User: The target is an anti-sigma-factor antagonist from Bacillaceae: MNGTIKPLNRGAAIRFPVKDDIRDIVDFRSAMLDRIEKGETYLTVDMSDTLVVDSAGLGILVTGYKRLQEKGGHLIIRGVRNSVKETFVQARLSDIFTFQ
The starting antibody Fv is: VH: QVQLQQSGAELVRPGASVTLSCKASGYTFAELGVHWVKQTPVHGLEWIGTISPFLGKTAYNQKFKGKAILTAGKSSSTAYMELRSLTSEDSAVYYCTGEEDYEEYWGQGTLVTVSA VL: DVVMTQTPLSLPVSLGDQASISCRSSQSLLNSYGSYLLHWYLQKPGQSPNLLIYKASNRASGVPDRFSGSGSGTDFTLKISRVEAEDLGVYFCSQSAHDPPTFGGGTKLEIK

In silico complex, binder last:
């Protein structure tokens, strides 16, 4: 087994949009993937202002999770409102992400 | 290999409607969807609208609301644009374009000529 | 709508020259994540536009390093360090920071 542990690399949390509007989601996806490409291995997504997440928003978070997993990293979701948390549960994604 | 194949040139009469298609191969209209762009010598490149089937969202340039109607078939990987109530101002080359995995792809363009 | 003003409209060059194209926007193109959403395209004769530079300074895949983009706020520049025949065509800037996305009027790069 590889005995090398990769360095932890974190930036400030990235803000998830209030809603899943096309422009907002495209901007978020681009910003998230750019930070991962620049070497962040632990990425915190701040959803404290997020009111609505649908399958599109969930899919983009899964994309970030997969890209971080390829680098041995983690996606952390912070500040999820209870109503939004139910969307993760119904999509069976509660076990994939780390919630704070 | 992503390719966007657009439907062939159209010669149409004023007042008619036409539907243009944009079929993706190797590209499944993931998160970002398909954009439509008009090109004329007079106005250059103009964004018409975007349809993102997986986001369940469509956005239009206000200039083209009522003129263009965007639809898509998820399973067929085909986007459509209907142009209504055609006038000579609608004569143009129309492009579809999309993005996947940091790449941007353009169809070859469809020439629409509106002639009496 | 955000107006994108390109200069010059026509840029005659000799092969091997340096070339510089300016794009000015009527509003800042900075998004809420700190990126400038200004992009450059080349449309060669008989072809669709192709992306050269995205987010002001990032070369798209396969674009030679003689192309470079710079700028911030409302003022952006595309430079070609050594023009080759394959670089000829019409260059467009575009913005995706504001609805609707808009394009510059184009700059035709042509041989003297």
């Amino acid at each position: 087994m590889n005995g090398t542990i990769k360095p932890l690399n974190r930036g400030a949390a990235i803000r998830f949009p209030v809603k899943d509007d096309i422009r907002d989601i495209v901007d978020f996806r681009s910003a998230m993937l750019d930070r991962i490409e620049k070497g962040e291995t632990y990425l915190t997504v701040d959803m404290s202002d997020t009111l609505v997440v649908d399958s599109a928003g969930l899919g983009i978070l899964v994309t970030g999770y997969k890209r971080l997993q390829e680098k041995g990293g983690h996606l952390i979701i912070r500040g999820v409102r209870n109503s939004v948390k139910e969307t993760f549960v119904q999509a069976r994604l509660s076990d994939i992400f780390t919630f704070q | 290999q992503v390719q966007l194949q657009q439907s062939g040139a159209e010669l149409v009469r004023p007042g008619a409607s036409v539907t243009l298609s944009c079929k993706a191969s190797g590209y499944t209209f993931a998160e970002l969807g398909v954009h439509w762009v008009k090109q004329t010598p007079v106005h250059g490149l103009e964004w018409i609208g975007t349809i993102s089937p997986f986001l369940g969202k469509t956005a239009y340039n206000q200039k083209f609301k009522g003129k263009a109607i965007l639809t898509a078939g998820k399973s067929s990987s085909t986007a459509y644009m209907e142009l209504r109530s055609l006038t000579s101002e609608d004569s143009a080359v129309y492009y579809c374009t999309g993005e996947e995995d940091y790449e941007e792809y353009w169809g070859q363009g469809t020439l629409v000529t509106v002639s009496a | 709508d955000v107006v994108m003003t390109q200069t010059p409209l026509s840029l005659p060059v000799s092969l091997g020259d340096q070339a510089s194209i300016s794009c000015r926007s009527s509003q800042s193109l900075l998004n809420s994540y700190g990126s400038y959403l200004l992009h450059w395209y080349l449309q060669k004769p008989g072809q669709s536009p192709n992306l050269l530079i995205y987010k002001a300074s990032n070369r798209a895949s396969g674009v030679p390093d003689r192309f470079s983009g710079s700028g911030s706020g409302t003022d952006f520049t595309l430079k070609i360090s050594r023009v080759e025949a394959e670089d000829l065509g019409v260059y467009f800037c575009s913005q995706s920071a504001h609805d609707p996305p808009t394009f510059g009027g184009g700059t035709k790069l042509e041989i003297k």
Where is the site?

Advisor: It centers on the target's helical stretch from I22 to A31, flanked by I14 to P17, D20, D54, A56 and I60. Antibody residues are marked VH or VL, unmarked ones are the target's, and numbering is sequential along each chain. All structures and binding effects here are predictions, not experimental findings.

User: What is the net effect of VH L55I with VL A97D?

Advisor: A large predicted loss. In the parent, our best design so far, VH L55 rests against I22 and A56, and VL A97 grazes R23. The candidate cannot be placed reliably, so the cause is unclear.

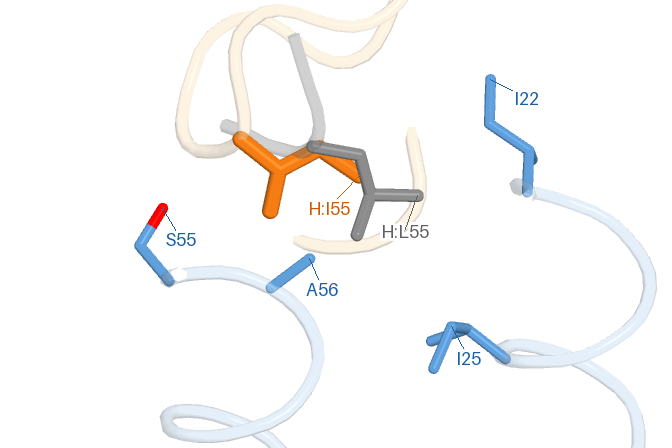
VH L55I near I22, I25, S55 and A56, with the old side chain gray, the new one orange and target residues blue. The close-ups each come from a single predicted structure, whose polar contacts are dashed; a bond that most other predictions lack is treated as absent in the text.

User: Does VH S52A with VL S32Q loosen the hold?

Advisor: No, the modelled hold is firmer, making this the parent. Neither serine has a steady contact, whereas VH A52 brushes I22 and VL Q32 just reaches R15. Alanine may suit the nonpolar neighbor, but either mutation could be responsible.

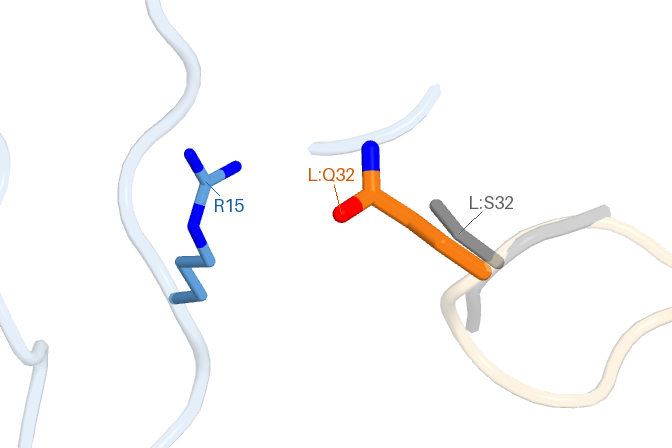
VL S32Q beside R15.

User: Is VL D99E stronger, weaker or unchanged?

Advisor: About unchanged in the prediction, so the parent stays. The longer acid loses the salt bridge to R23 but also escapes the like-charged D21, and these effects may cancel.

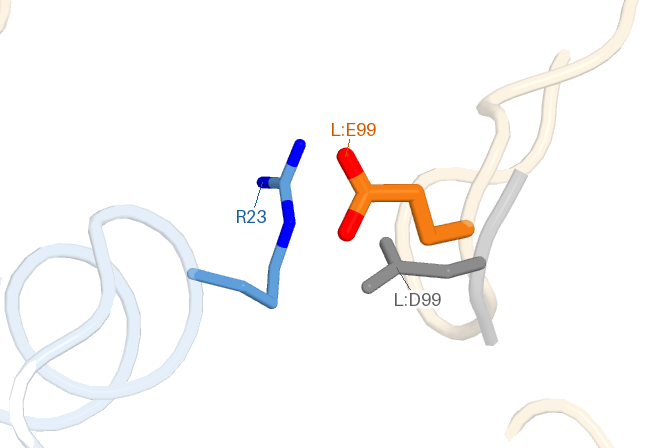
VL D99E beside R23.

User: Should I worry about VH E31Q/K57V?

Advisor: Yes, binding is predicted to worsen greatly. The mutations remove the charge pairing VH E31 with R29 and shorten VH K57, which lies against I22 and I25. Without a trustworthy modelled complex, neither can be singled out.

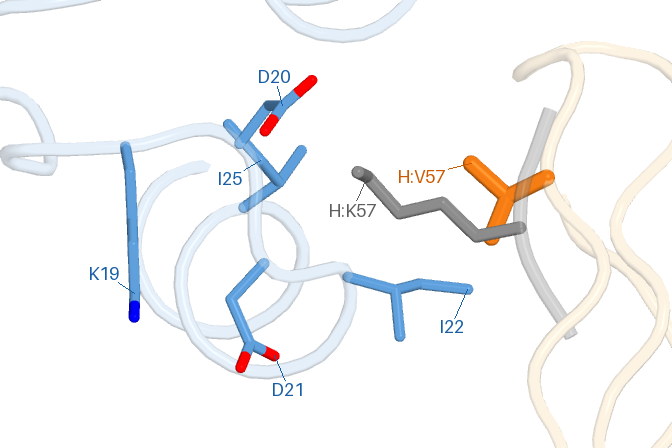
VH K57V near D20, I22 and I25.

User: How does VH L32F with VL D99Y change affinity?

Advisor: The prediction lowers it. VH L32 skims R29 and VL D99 pairs with R23, but neither aromatic replacement finds a steady partner. A new salt bridge from VH D101 to R29 apparently cannot compensate.

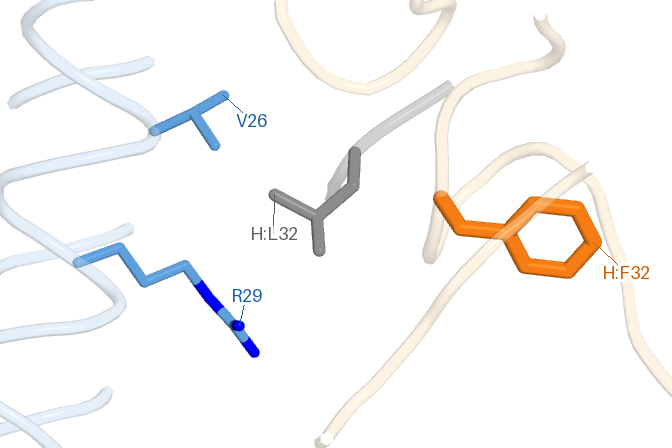
VH L32F near V26 and R29.

User: What does VL Q32D do overall?

Advisor: No net effect is predicted, and the parent stands. A slight contact with R15 becomes a salt bridge, but the acid sits near D24, and VH Y102 loses its hydrogen bond to D34. These costs may offset the attraction.

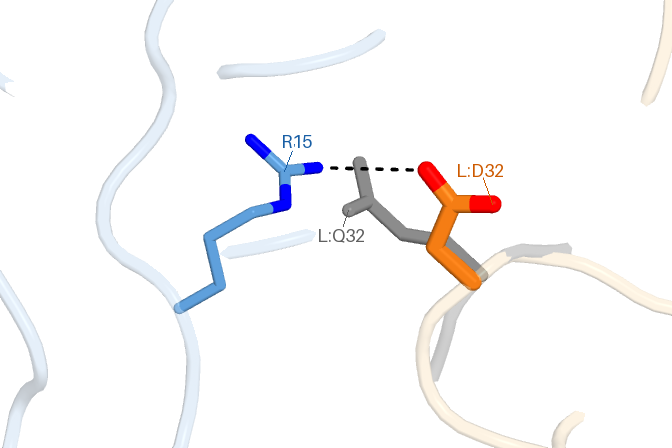
VL Q32D beside R15.

User: Does VH F54L/K57E with VL Y33K reduce the hold?

Advisor: Yes, the computed hold is far weaker, with no dependable placement. VH F54 has no steady contact to lose, but VH K57 reverses charge near D20, and VL Y33 gives up the ring lying against I14, D27, F28 and A31. Both are plausible causes.

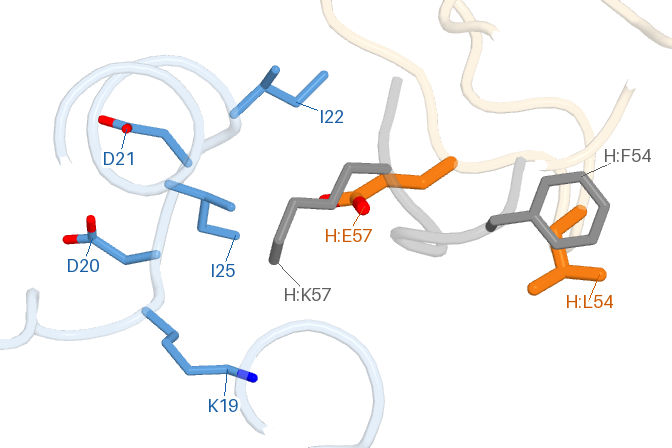
VH K57E and VH F54L, laid onto the parent's pose, near D20, I22 and I25.

User: Which bin does VH G33L fall in: stronger, weaker or unchanged?

Advisor: Stronger, by prediction, and it becomes the parent. Glycine offers no contact, while leucine settles against V26, probably burying exposed hydrophobic surface. VH D101 gains a hydrogen bond to S30, and the candidate wins despite losing salt bridges to R29 and R67 and a hydrogen bond to D34.

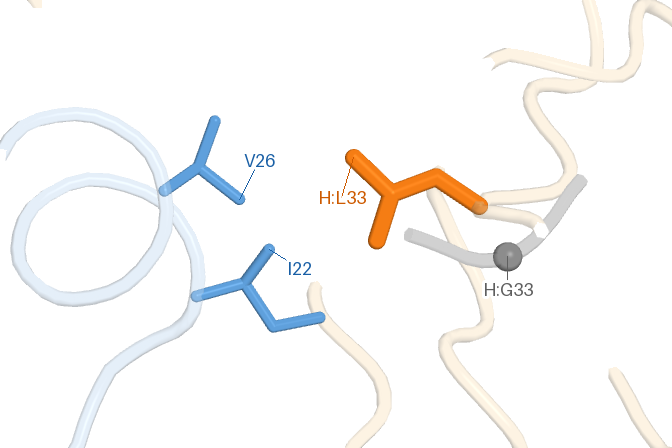
VH G33L near I22 and V26.

User: Might VH F29L/D101N with VL P101Y wreck binding?

Advisor: No, it is expected to enhance it, so all three carry forward. VH N101 keeps the hydrogen bond to S30 without a negative charge near D34, a possible benefit. VH position 29 stays out of contact, VL Y101 meets R23 more lightly than proline does, and VL D99 loses its salt bridge. No mutation earns individual credit.

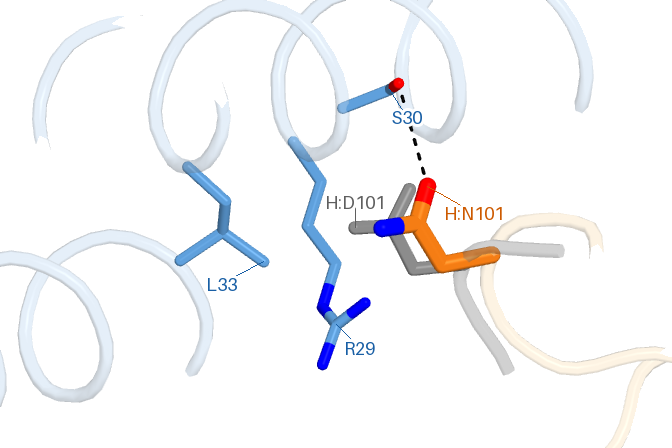
VH D101N near the target's R29, S30 and L33.

User: What happens to affinity with VH A52S/N101G and VL Q32K?

Advisor: Predicted affinity falls sharply. Serine loosens the packing on I22, glycine drops the hydrogen bond to S30, and lysine trades a hydrogen bond with R15 for a salt bridge with D24. Any of these could contribute, and VH Y102's new bonds to D34 do not rescue the candidate.

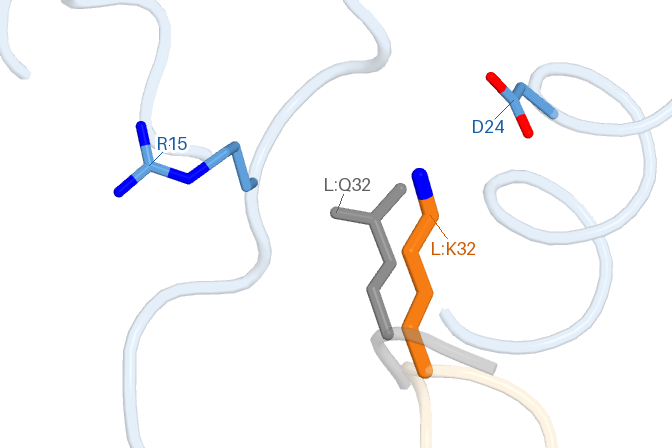
VL Q32K near R15 and D24.

User: What is the net result of VH L33F with VL K55Y?

Advisor: A large computed loss. In the parent, VH L33 fits against V26, and VL K55 bonds to S30 and pairs with D34. Crowding or the lost charge could matter, but the modelled complex is too uncertain to tell.

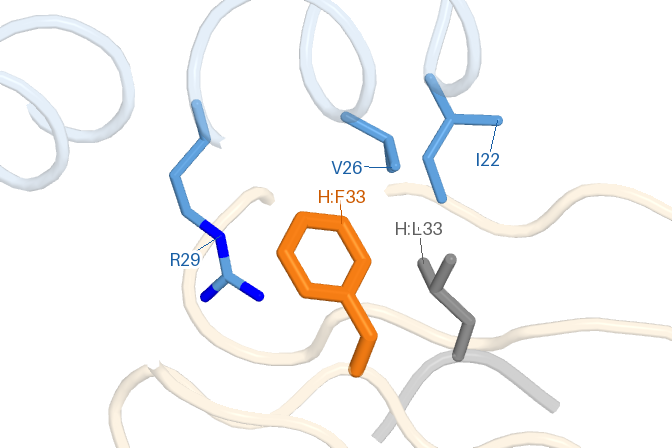
VH L33F near I22, V26 and R29.

User: Does VL Y33P weaken the grip?

Advisor: Yes, the predicted grip is reduced. Tyrosine covers I14, D27, F28 and A31 and hydrogen-bonds to the R15 backbone. Proline keeps none of this, probably because it lacks both the reach and the hydroxyl.

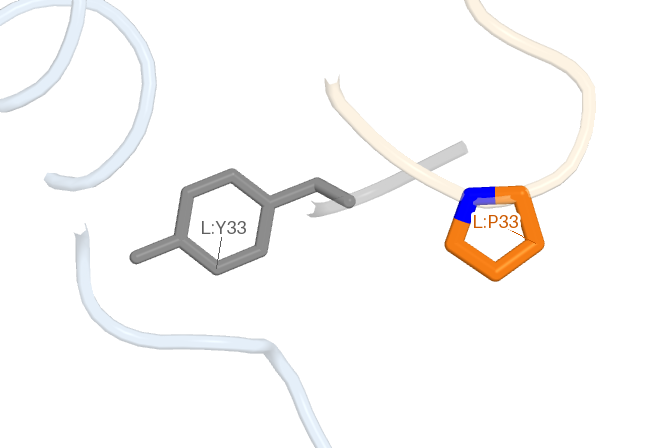
VL Y33P, with the parent laid onto the new pose and no target residue close enough to draw.

User: How would you sort VH T58I with VL Y36N?

Advisor: Under no real predicted change, so neither is kept. VH position 58 only grazes I22 either way, and VL position 36 has no steady contact before or after.

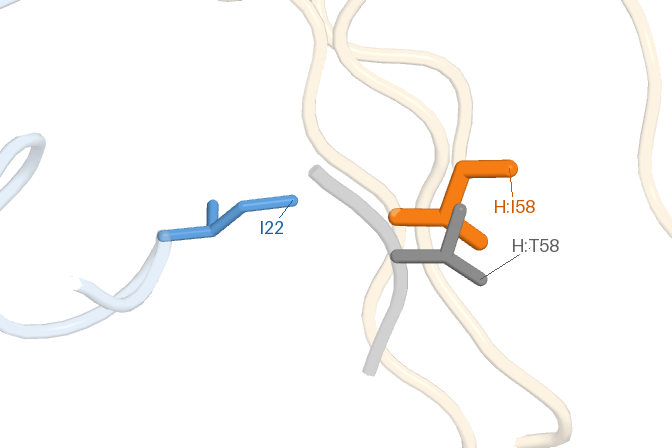
VH T58I beside I22.

User: Is VL Y33R cause for concern?

Advisor: Yes, binding is predicted to suffer badly. Arginine retains contact with I14, F28 and the R15 backbone and adds salt bridges to D24 and D27, but no longer packs against D27 or A31. Charge pairing seems a poor substitute for an aromatic ring in this partly hydrophobic patch.

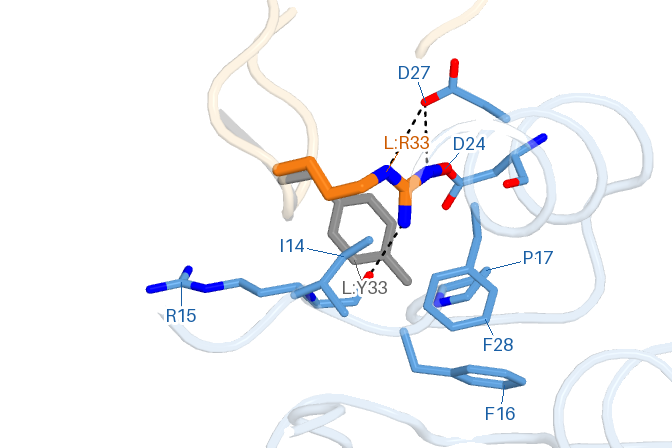
VL Y33R near I14, R15, D24, D27 and F28, with the parent laid onto the new pose.

User: How does VH E104I affect affinity?

Advisor: It raises predicted affinity, giving a new parent. Neither side chain steadily touches the target, so direct contacts do not explain it. The effect may be indirect: VH Y102 now leans on S30, VL Y101 on R23, and VH K57 exchanges contact with I25 for a bond to the D20 backbone.

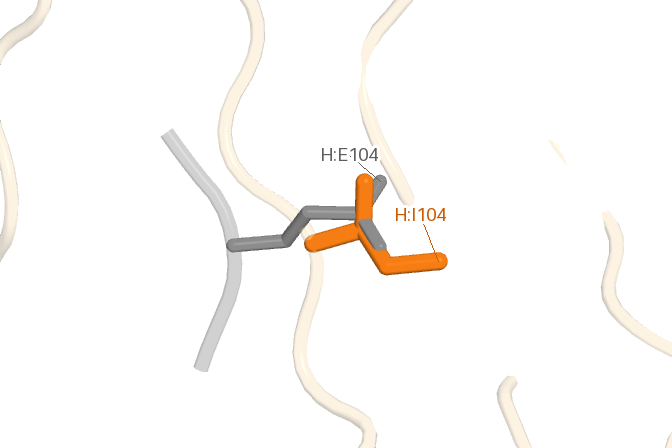
VH E104I, with the parent laid onto the new pose and no target residue close enough to draw.

User: On balance, what comes of VH T58L with VL N31G/L37I?

Advisor: A net loss in modelled binding. VH position 58 still only skims I22, but VL G31 cannot make asparagine's hydrogen bond to D27, and VL I37 loses light contacts with R23 and D27. Weaker support around D27 is a plausible reason.

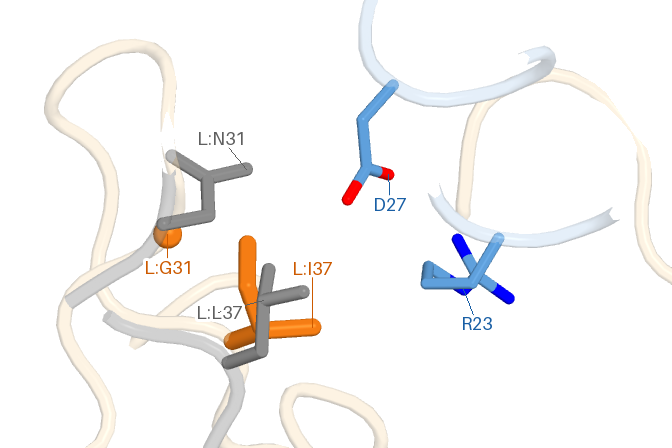
VL L37I and VL N31G near R23 and D27.

User: Does VH A52L/A59E with VL Y33L slacken the hold?

Advisor: Yes, the expected hold is much weaker. VH L52 still meets I22, and VH E59 bonds to the I22 backbone but brings its charge near D21. VL L33 retains only D27 from tyrosine's broad patch. That fits the other replacements of this tyrosine, though the blame may be shared.

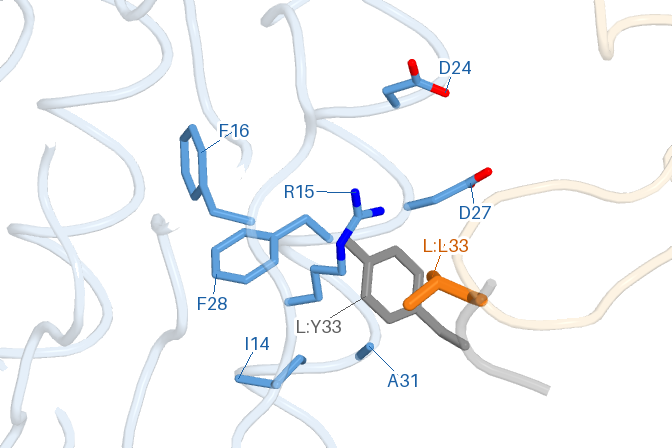
VL Y33L near I14, R15, D27, F28 and A31.

User: Which design is best overall?

Advisor: The one carrying VH F29L/G33L/S52A/D101N/E104I and VL S32Q/P101Y. It is predicted to bind far better than the start, with a confidently modelled interface.

Its sequence is: VH: QVQLQQSGAELVRPGASVTLSCKASGYTLAELLVHWVKQTPVHGLEWIGTIAPFLGKTAYNQKFKGKAILTAGKSSSTAYMELRSLTSEDSAVYYCTGEENYEIYWGQGTLVTVSA VL: DVVMTQTPLSLPVSLGDQASISCRSSQSLLNQYGSYLLHWYLQKPGQSPNLLIYKASNRASGVPDRFSGSGSGTDFTLKISRVEAEDLGVYFCSQSAHDPYTFGGGTKLEIK

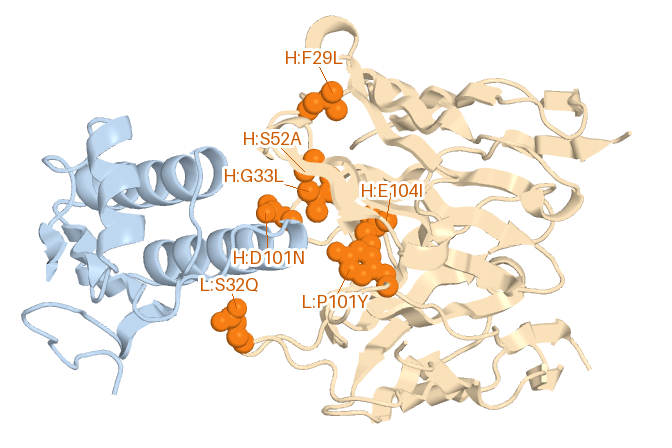
The final complex, target pale blue and binder pale orange, with side chains that differ from the start as orange spheres.

User: What does this target want from a binder?

Advisor: The predictions most clearly favor tyrosine at VL 33, covering I14, F28 and A31 while bonding to the R15 backbone, and leucine at VH 33, against I22 and V26. A small VH A52 and VH T50 also meet I22, while VH L55 meets A56.

Polar contacts surround this core, though their individual worth is less certain. VL N31 and VH Y102 bond to D27, and VL Q32 to R15. VH E31 pairs with R29, VH E99 with R23, and VH K57 with D54. Neutral residues at VH 104 and, more tentatively, VH 101 are preferred to the original acids.

The predictions argue against replacing VL Y33, or trading packing for salt bridges there. They also suggest caution over altering VH K57 or placing acids near D21, D24 or D34, although those changes are never separated from other effects.